# Editing a nanobody against a DUF427 domain-containing protein

Target, a DUF427 domain-containing protein from Kordiimonas: MPVKHNNETVNGPGYAKNPDHQVNCENVTIDIKVSAAGVLLSRAQNAILLTETGYSPQYYVPRSAINFDALKEISLSTYCPFKGQARYWAIKDDEEDTPVLWGYDDPYLEVKQLSACAAFYTDRVEFRVTE

Starting nanobody, numbered sequentially along its chain: QVQLQESGGGLVQAGGSLRLSCAASGRTSILATMGWFRQAPGKEREFVAAILLSTGTTYDADSVKGRFAISRDNAKNTVYLQMNSLKPEDTAVYYCAAGPGPQSVIFEEVYQYWGQGTQVTVSS

Computed backbone of the complex, before any changes:
Amino acid sequence: MPVKHNNETVNGPGYAKNPDHQVNCENVTIDIKVSAAGVLLSRAQNAILLTETGYSPQYYVPRSAINFDALKEISLSTYCPFKGQARYWAIKDDEEDTPVLWGYDDPYLEVKQLSACAAFYTDRVEFRVTE
Amino acid sequence: QVQLQESGGGLVQAGGSLRLSCAASGRTSILATMGWFRQAPGKEREFVAAILLSTGTTYDADSVKGRFAISRDNAKNTVYLQMNSLKPEDTAVYYCAAGPGPQSVIFEEVYQYWGQGTQVTVSS
Repeated sequence: MPVKHNNETVNGPGYAKNPDHQVNCENVTIDIKVSAAGVLLSRAQNAILLTETGYSPQYYVPRSAINFDALKEISLSTYCPFKGQARYWAIKDDEEDTPVLWGYDDPYLEVKQLSACAAFYTDRVEFRVTE
Repeated sequence: QVQLQESGGGLVQAGGSLRLSCAASGRTSILATMGWFRQAPGKEREFVAAILLSTGTTYDADSVKGRFAISRDNAKNTVYLQMNSLKPEDTAVYYCAAGPGPQSVIFEEVYQYWGQGTQVTVSS
């Protein structure tokens, strides 16, 4: 029996013990091009810029702008008390299943806009940002 | 699929130093972050330090800043925790942790793989 857990109305439980922690999502108009080994993985004209206390900013690109035909979901899942449960993707032909993309399907209220987006490991792909 | 093996724990007098090591084996290509947590008797497990494997960026808990340093040797898939100026309050089981995510690394929930722990005891 499926029970749908909908975190979009639920505050991240991490703030109870970390009230000064901040996660901010800003919509930005920006050109992003992502490729690996000559294969285009994404071309986006907007993104969410996520900032988080103590960490470098991270771009989340719309999933509609991601070439999932070139990717495969891998058997890996992790939990963040501010964002929710993450899932991961690798390049389809990569026999080692090295993750290059992660996303949150059901993120908490504070970051609910992440559900339509995913973020690349910018050290594992060719990630280019132009104005 | 990833195994972590800690070493270097033991008994040391206050003011002394220890160096912990954690070697990762298995499918280490999925890892982005490794770190150290500790648990003293009767307390919750707490963050100590973490390092991003690709950049070497480090994160330290306030309670150990200036005394502990995390470092990495990617060729050996190993991270180290240099612990200086040890205090009795540092007595705990120290756990190595590793995970695929490069963000929110001070929170234990983001780590998928854990070692068995190594005891550090600091006598006065």

All structures and binding effects here, however plausible, are computed rather than measured.

## Step 1: S104N and F107L

Is this CDR3 variant predicted to outperform the starting design at binding?

Result: No, it underperforms and is dropped. Binder Asn104 keeps serine's hydrogen bonds to target Glu52 and Lys83 and adds contacts with Tyr55 and Cys80. Binder Leu107 trades target Asn18 and His21 for Pro81, and binder Val110 leaves Cys80. Neither edit can be blamed alone.

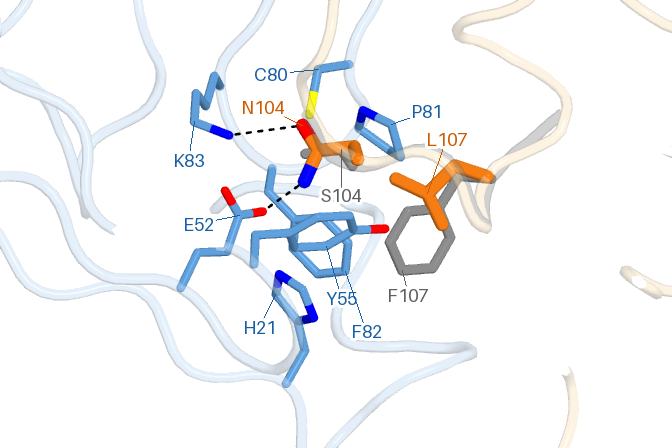
S104N and F107L near target His21, Glu52, Phe82 and Lys83, with old side chains gray, new ones orange and target residues blue. Only one of the repeated predictions is pictured each time, with dashes for its possible hydrogen bonds; the text counts only contacts that most of the models share.

## Step 2: F107N and Q112F

Which direction does predicted binding move with these edits?

Result: Nowhere; it stays about flat, and the starting design remains. Binder Asn107 touches target Pro81 instead of Asn18, His21 and Phe82, while binder Phe112 settles against target Leu76 and Thr78. That gain may offset packing lost at 107 and elsewhere in CDR3.

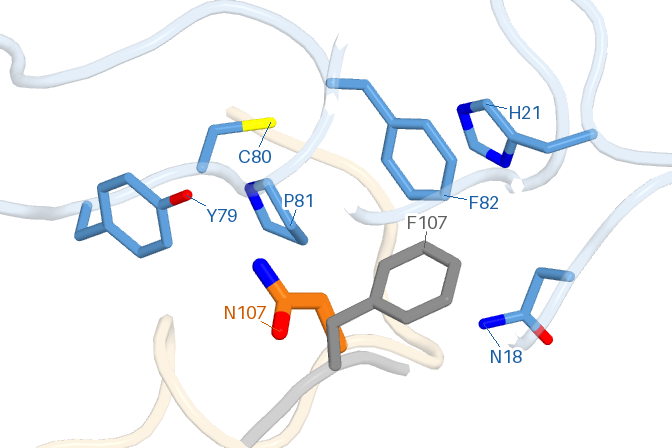
F107N beside target Asn18, His21, Pro81 and Phe82.

## Step 3: S104E

Is S104E expected to strengthen binding?

Result: Yes, and this variant becomes the working design. The binder's serine hydrogen-bonds to target Glu52 and Lys83; glutamate instead forms a salt bridge with Lys83 and rests against Glu52 and Cys80. The attraction apparently outweighs repulsion from Glu52. CDR1 contacts also shift, with binder Ile30 reaching target Leu76.

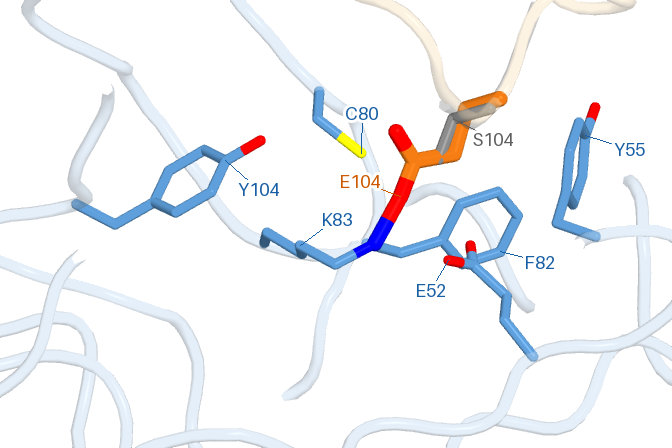
S104E beside target Glu52, Cys80 and Lys83.

## Step 4: G101E and E104S

Does this variant outperform the working design in modelled binding?

Result: No, they perform alike, so neither edit is kept. Binder Glu101 hydrogen-bonds to target Tyr104, where glycine makes little contact with anything. This may compensate for losing binder Glu104's salt bridge to target Lys83.

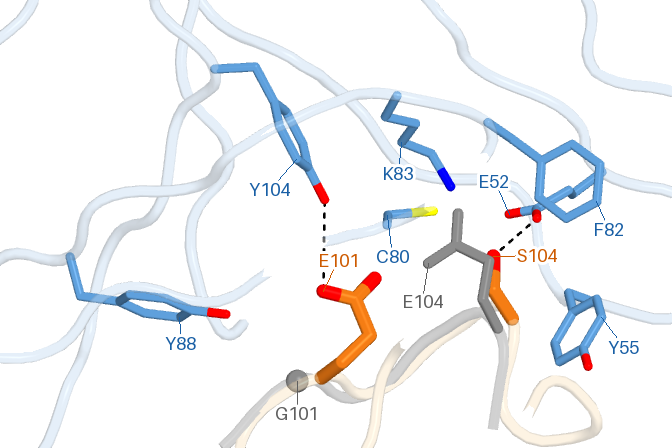
G101E and E104S near target Glu52, Lys83, Tyr88 and Tyr104.

## Step 5: L31W and P100L

Which way does computed binding move with this pair?

Result: Sharply downward, and both are discarded. Backbone hydrogen bonds to target Arg124 and Tyr121 survive, but binder Leu100 loses proline's packing against target Thr78 and Tyr88, and CDR1 contacts rearrange. Proline's rigid ring may fit better, though the bulky tryptophan could also be responsible.

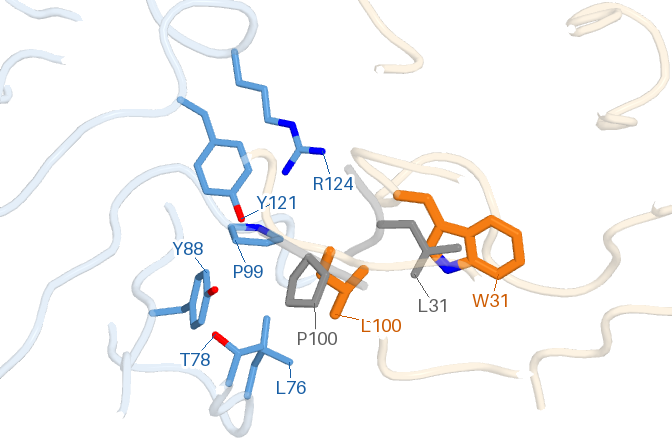
L31W and P100L near target Leu76, Thr78, Tyr88 and Arg124.

## Step 6: S29A

Is S29A likely to strengthen predicted binding?

Result: No, it is probably neutral, and serine stays. Binder Ala29 lacks the hydroxyl that bonds to the backbone of target Glu96, which suggests that this bond contributes little.

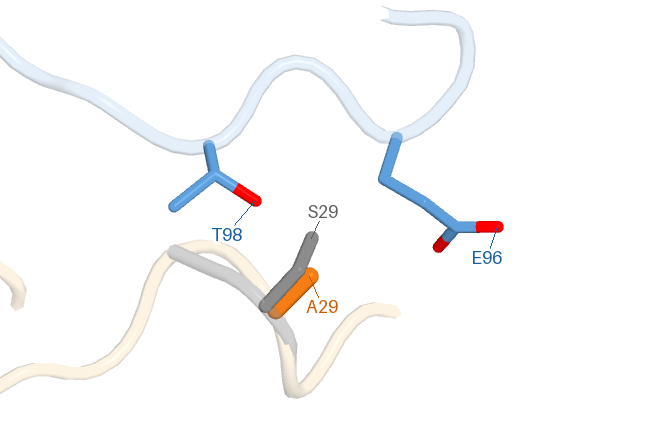
S29A beside target Glu96 and Thr98.

## Step 7: E104S and I106L

Is this variant predicted to bind better than the working design?

Result: No, it underperforms and is set aside. Binder Leu106 keeps the backbone hydrogen bond to target Tyr55 and adds packing there. Binder Ser104 gives up the salt bridge to target Lys83, the likelier cause given step 3.

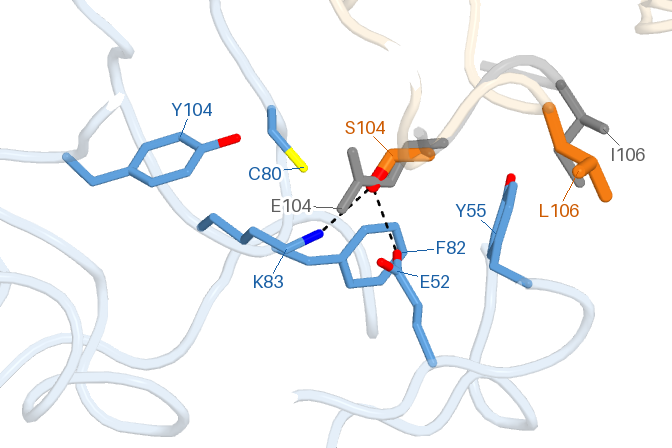
E104S and I106L near target Glu52, Tyr55 and Lys83.

## Step 8: P100G and F107H

Where do these edits take modelled binding?

Result: Far downward, so neither is kept. Binder Gly100 retains the backbone bond to target Tyr121 but loses packing against Leu76, Thr78 and Tyr88. Binder His107 exchanges target Asn18 and His21 for Pro81. Glycine may also loosen the loop, but the edits' effects cannot be separated.

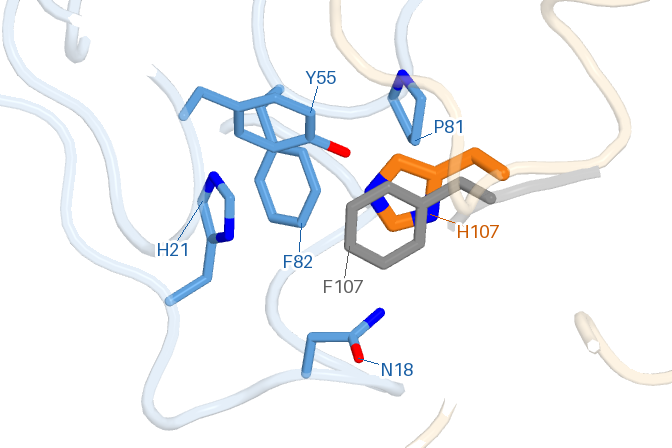
F107H beside target Asn18, His21, Pro81 and Phe82.

## Step 9: I30D and L31Q

Are these CDR1 edits expected to strengthen binding?

Result: No, they probably weaken it greatly and are dropped. In the working design, binder Ile30 nestles against target Leu76 and Pro99, and binder Leu31 bonds through its backbone to target Arg124. Aspartate plausibly suits that nonpolar patch poorly, but the variant cannot be placed reliably, so its contacts are unknown.

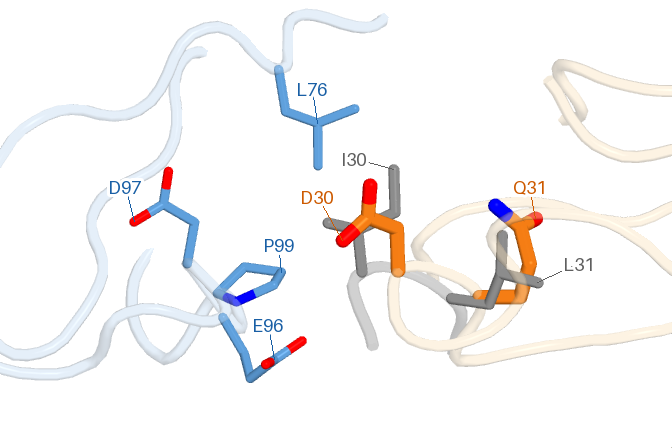
I30D and L31Q with target Leu76, Glu96, Asp97 and Pro99.

## Step 10: E104S and E109D

Does this variant beat the working design in predicted binding?

Result: No, it underperforms and is not kept. Binder Asp109 maintains contact with target Pro81 and adds Tyr79. Binder Ser104 only grazes the target here, and the missing salt bridge to Lys83 may again explain the decline.

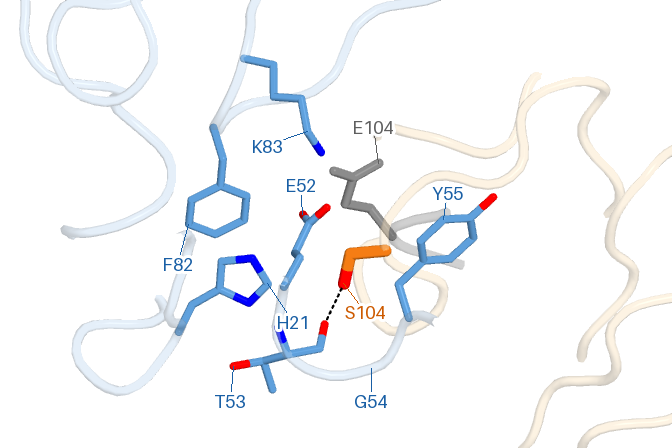
E104S near target Glu52, Tyr55 and Lys83.

## Step 11: I30A and S54H

Which direction does computed binding take with these edits?

Result: Steeply downward, and both are rejected. They replace the binder's isoleucine against target Leu76 and Pro99 and its serine bonded to target Asp123. Lost nonpolar bulk or crowding by histidine could matter, but no dependable bound arrangement emerges to settle it.

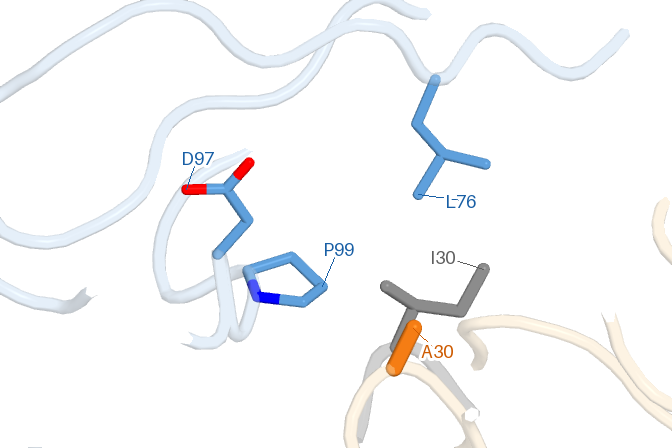
I30A with target Leu76, Asp97 and Pro99.

## Step 12: Y59K

Is Y59K likely to improve modelled binding?

Result: No, it probably weakens it greatly, so tyrosine stays. In CDR2, binder Lys59 swaps packing against target Tyr55 for a hydrogen bond to the backbone of Gly54. Binder Ile30 also loses target Leu76. These contacts alone do not clearly explain so large a drop.

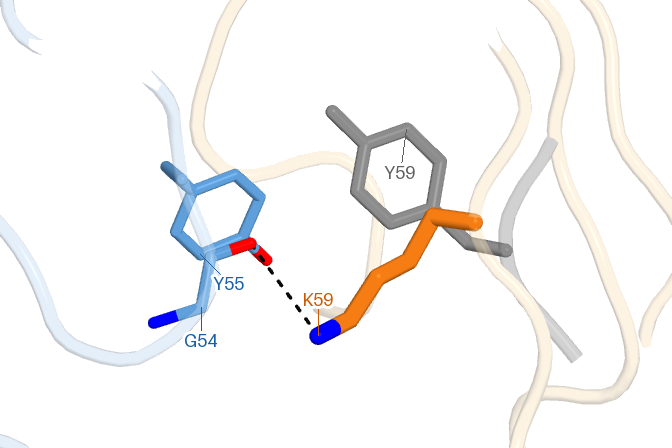
Y59K beside target Gly54 and Tyr55.

## Step 13: S54G and G101Q

Is this variant expected to outperform the working design at binding?

Result: Yes, it outperforms, and both edits carry forward. Binder Gly54 surrenders the hydrogen bond and packing with target Asp123. Binder Gln101 hydrogen-bonds to target Tyr88 and lies against Trp102, reaching aromatic surface that glycine leaves largely unused. That plausibly drives the gain, although neither edit is tested alone.

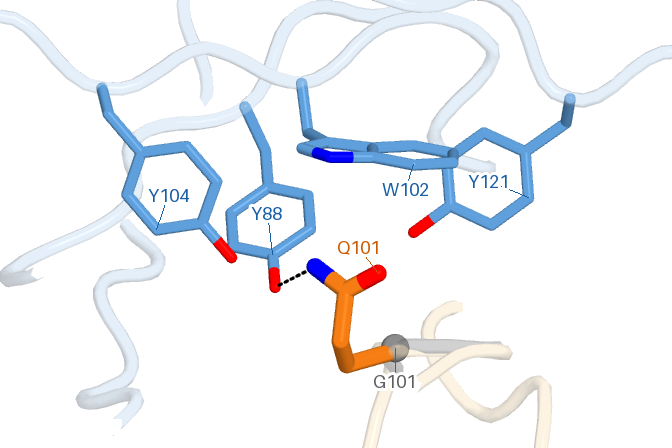
G101Q among target Tyr88, Trp102, Tyr104 and Tyr121.

## Step 14: E104S and V110G

Which way does predicted binding go with this pair?

Result: Far downward, and the working design stands. The binder loses both Glu104's salt bridge to target Lys83 and Val110's packing against target Cys80. New hydrogen bonds to target Tyr104 and Tyr60 apparently cannot compensate. The fall exceeds those in steps 7 and 10, suggesting that valine matters.

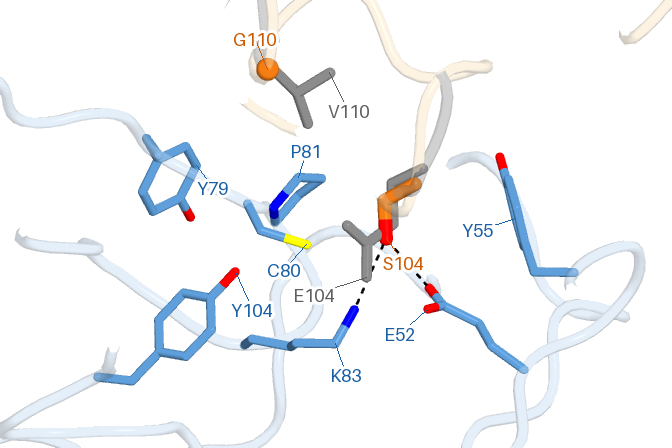
E104S and V110G near target Glu52, Tyr79, Cys80 and Lys83.

## Step 15: I106L and F107L

Are these edits predicted to strengthen binding?

Result: No, they are probably neutral and are left behind. Binder Leu106 adds packing against target Tyr55, while binder Leu107 keeps target Phe82 and trades Asn18 and His21 for Pro81. An aromatic ring at 107 seems dispensable in this pairing.

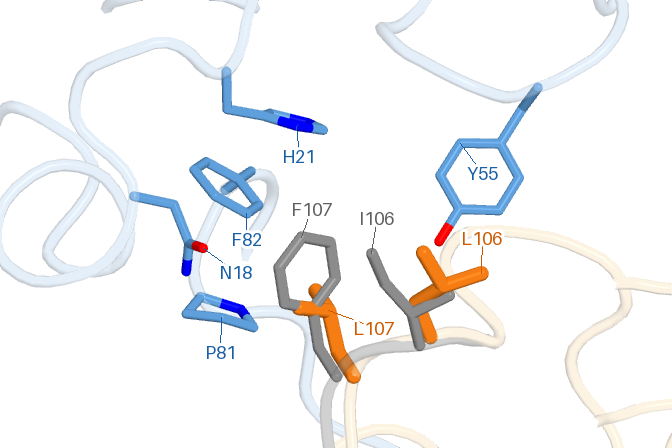
I106L and F107L near target Asn18, His21, Tyr55, Pro81 and Phe82.

## Step 16: Q103E and E104S

Does this variant surpass the working design in computed binding?

Result: Yes, and it becomes the working design. Binder Gln103 rests against target Gln58; glutamate adds packing with Tyr60 and Trp102, a hydrogen bond to Tyr60 and a salt bridge to Lys83. Binder Ser104 hydrogen-bonds to target Glu52 and Lys83. The negative charge thus moves along by a residue, where it seems better accommodated despite remaining near Glu52.

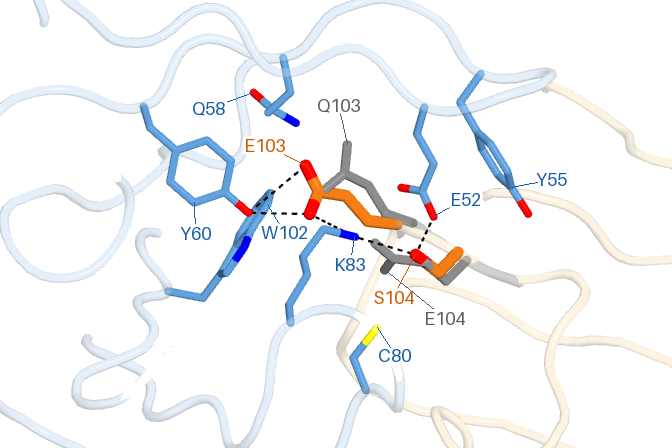
Q103E and E104S among target Glu52, Gln58, Tyr60, Lys83 and Trp102.

## Step 17: Y59N

Where does modelled binding move with Y59N?

Result: It stays about level, and tyrosine is retained. Like lysine in step 12, binder Asn59 leaves target Tyr55 and bonds to the backbone of Gly54. Lysine's penalty may therefore reflect its charge or length more than the missing ring, though the surrounding design also differs.

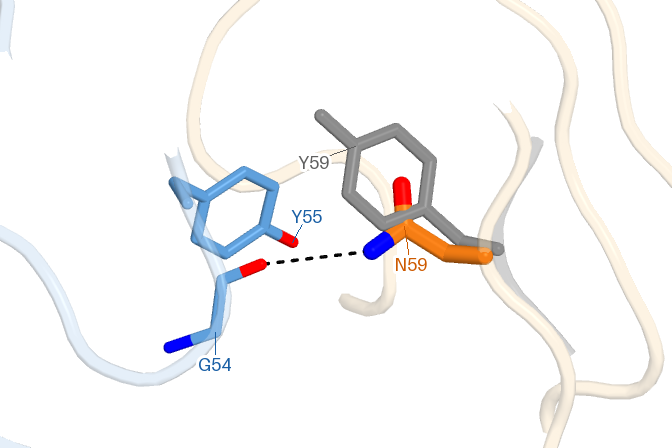
Y59N beside target Gly54 and Tyr55.

## The final design: S54G, G101Q and Q103E

The best design comes from step 16. It is predicted to bind far better than the start, with a confidently modelled interface.

Final sequence: QVQLQESGGGLVQAGGSLRLSCAASGRTSILATMGWFRQAPGKEREFVAAILLGTGTTYDADSVKGRFAISRDNAKNTVYLQMNSLKPEDTAVYYCAAGPQPESVIFEEVYQYWGQGTQVTVSS

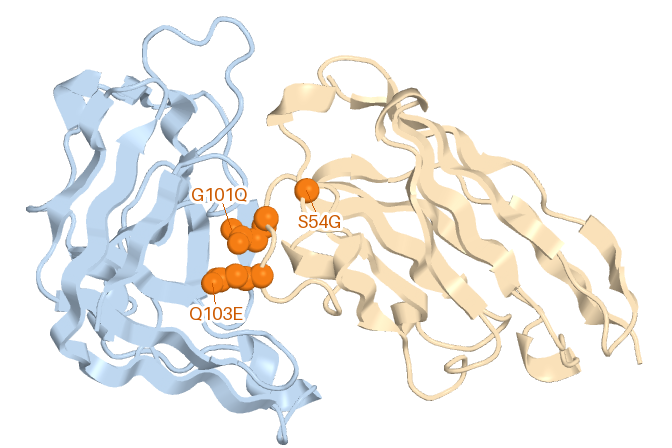
The final complex, with the target pale blue, the binder pale orange and side chains that differ from the start as orange spheres.

## What this target wants from a binder

The predictions favor a CDR3 glutamate within reach of target Lys83. Binder position 104 serves, but Glu103 paired with a small hydrogen-bonding Ser104 does better. They also favor glutamine at binder 101, against target Tyr88 and Trp102, at least alongside binder Gly54.

Nonpolar packing appears to support these polar contacts: binder Ile30 on target Leu76 and Pro99, binder Pro100 on target Leu76, Thr78 and Tyr88, and binder Val110 on target Cys80. Every variant replacing one of them falls sharply in predicted binding, though each carries another edit too. Binder positions 29 and, in some pairings, 107 look more tolerant.

The predictions argue against shrinking or charging binder Ile30, replacing Pro100, putting glycine at 110 or lysine at 59, and leaving target Lys83 without an acidic partner unless another contact compensates.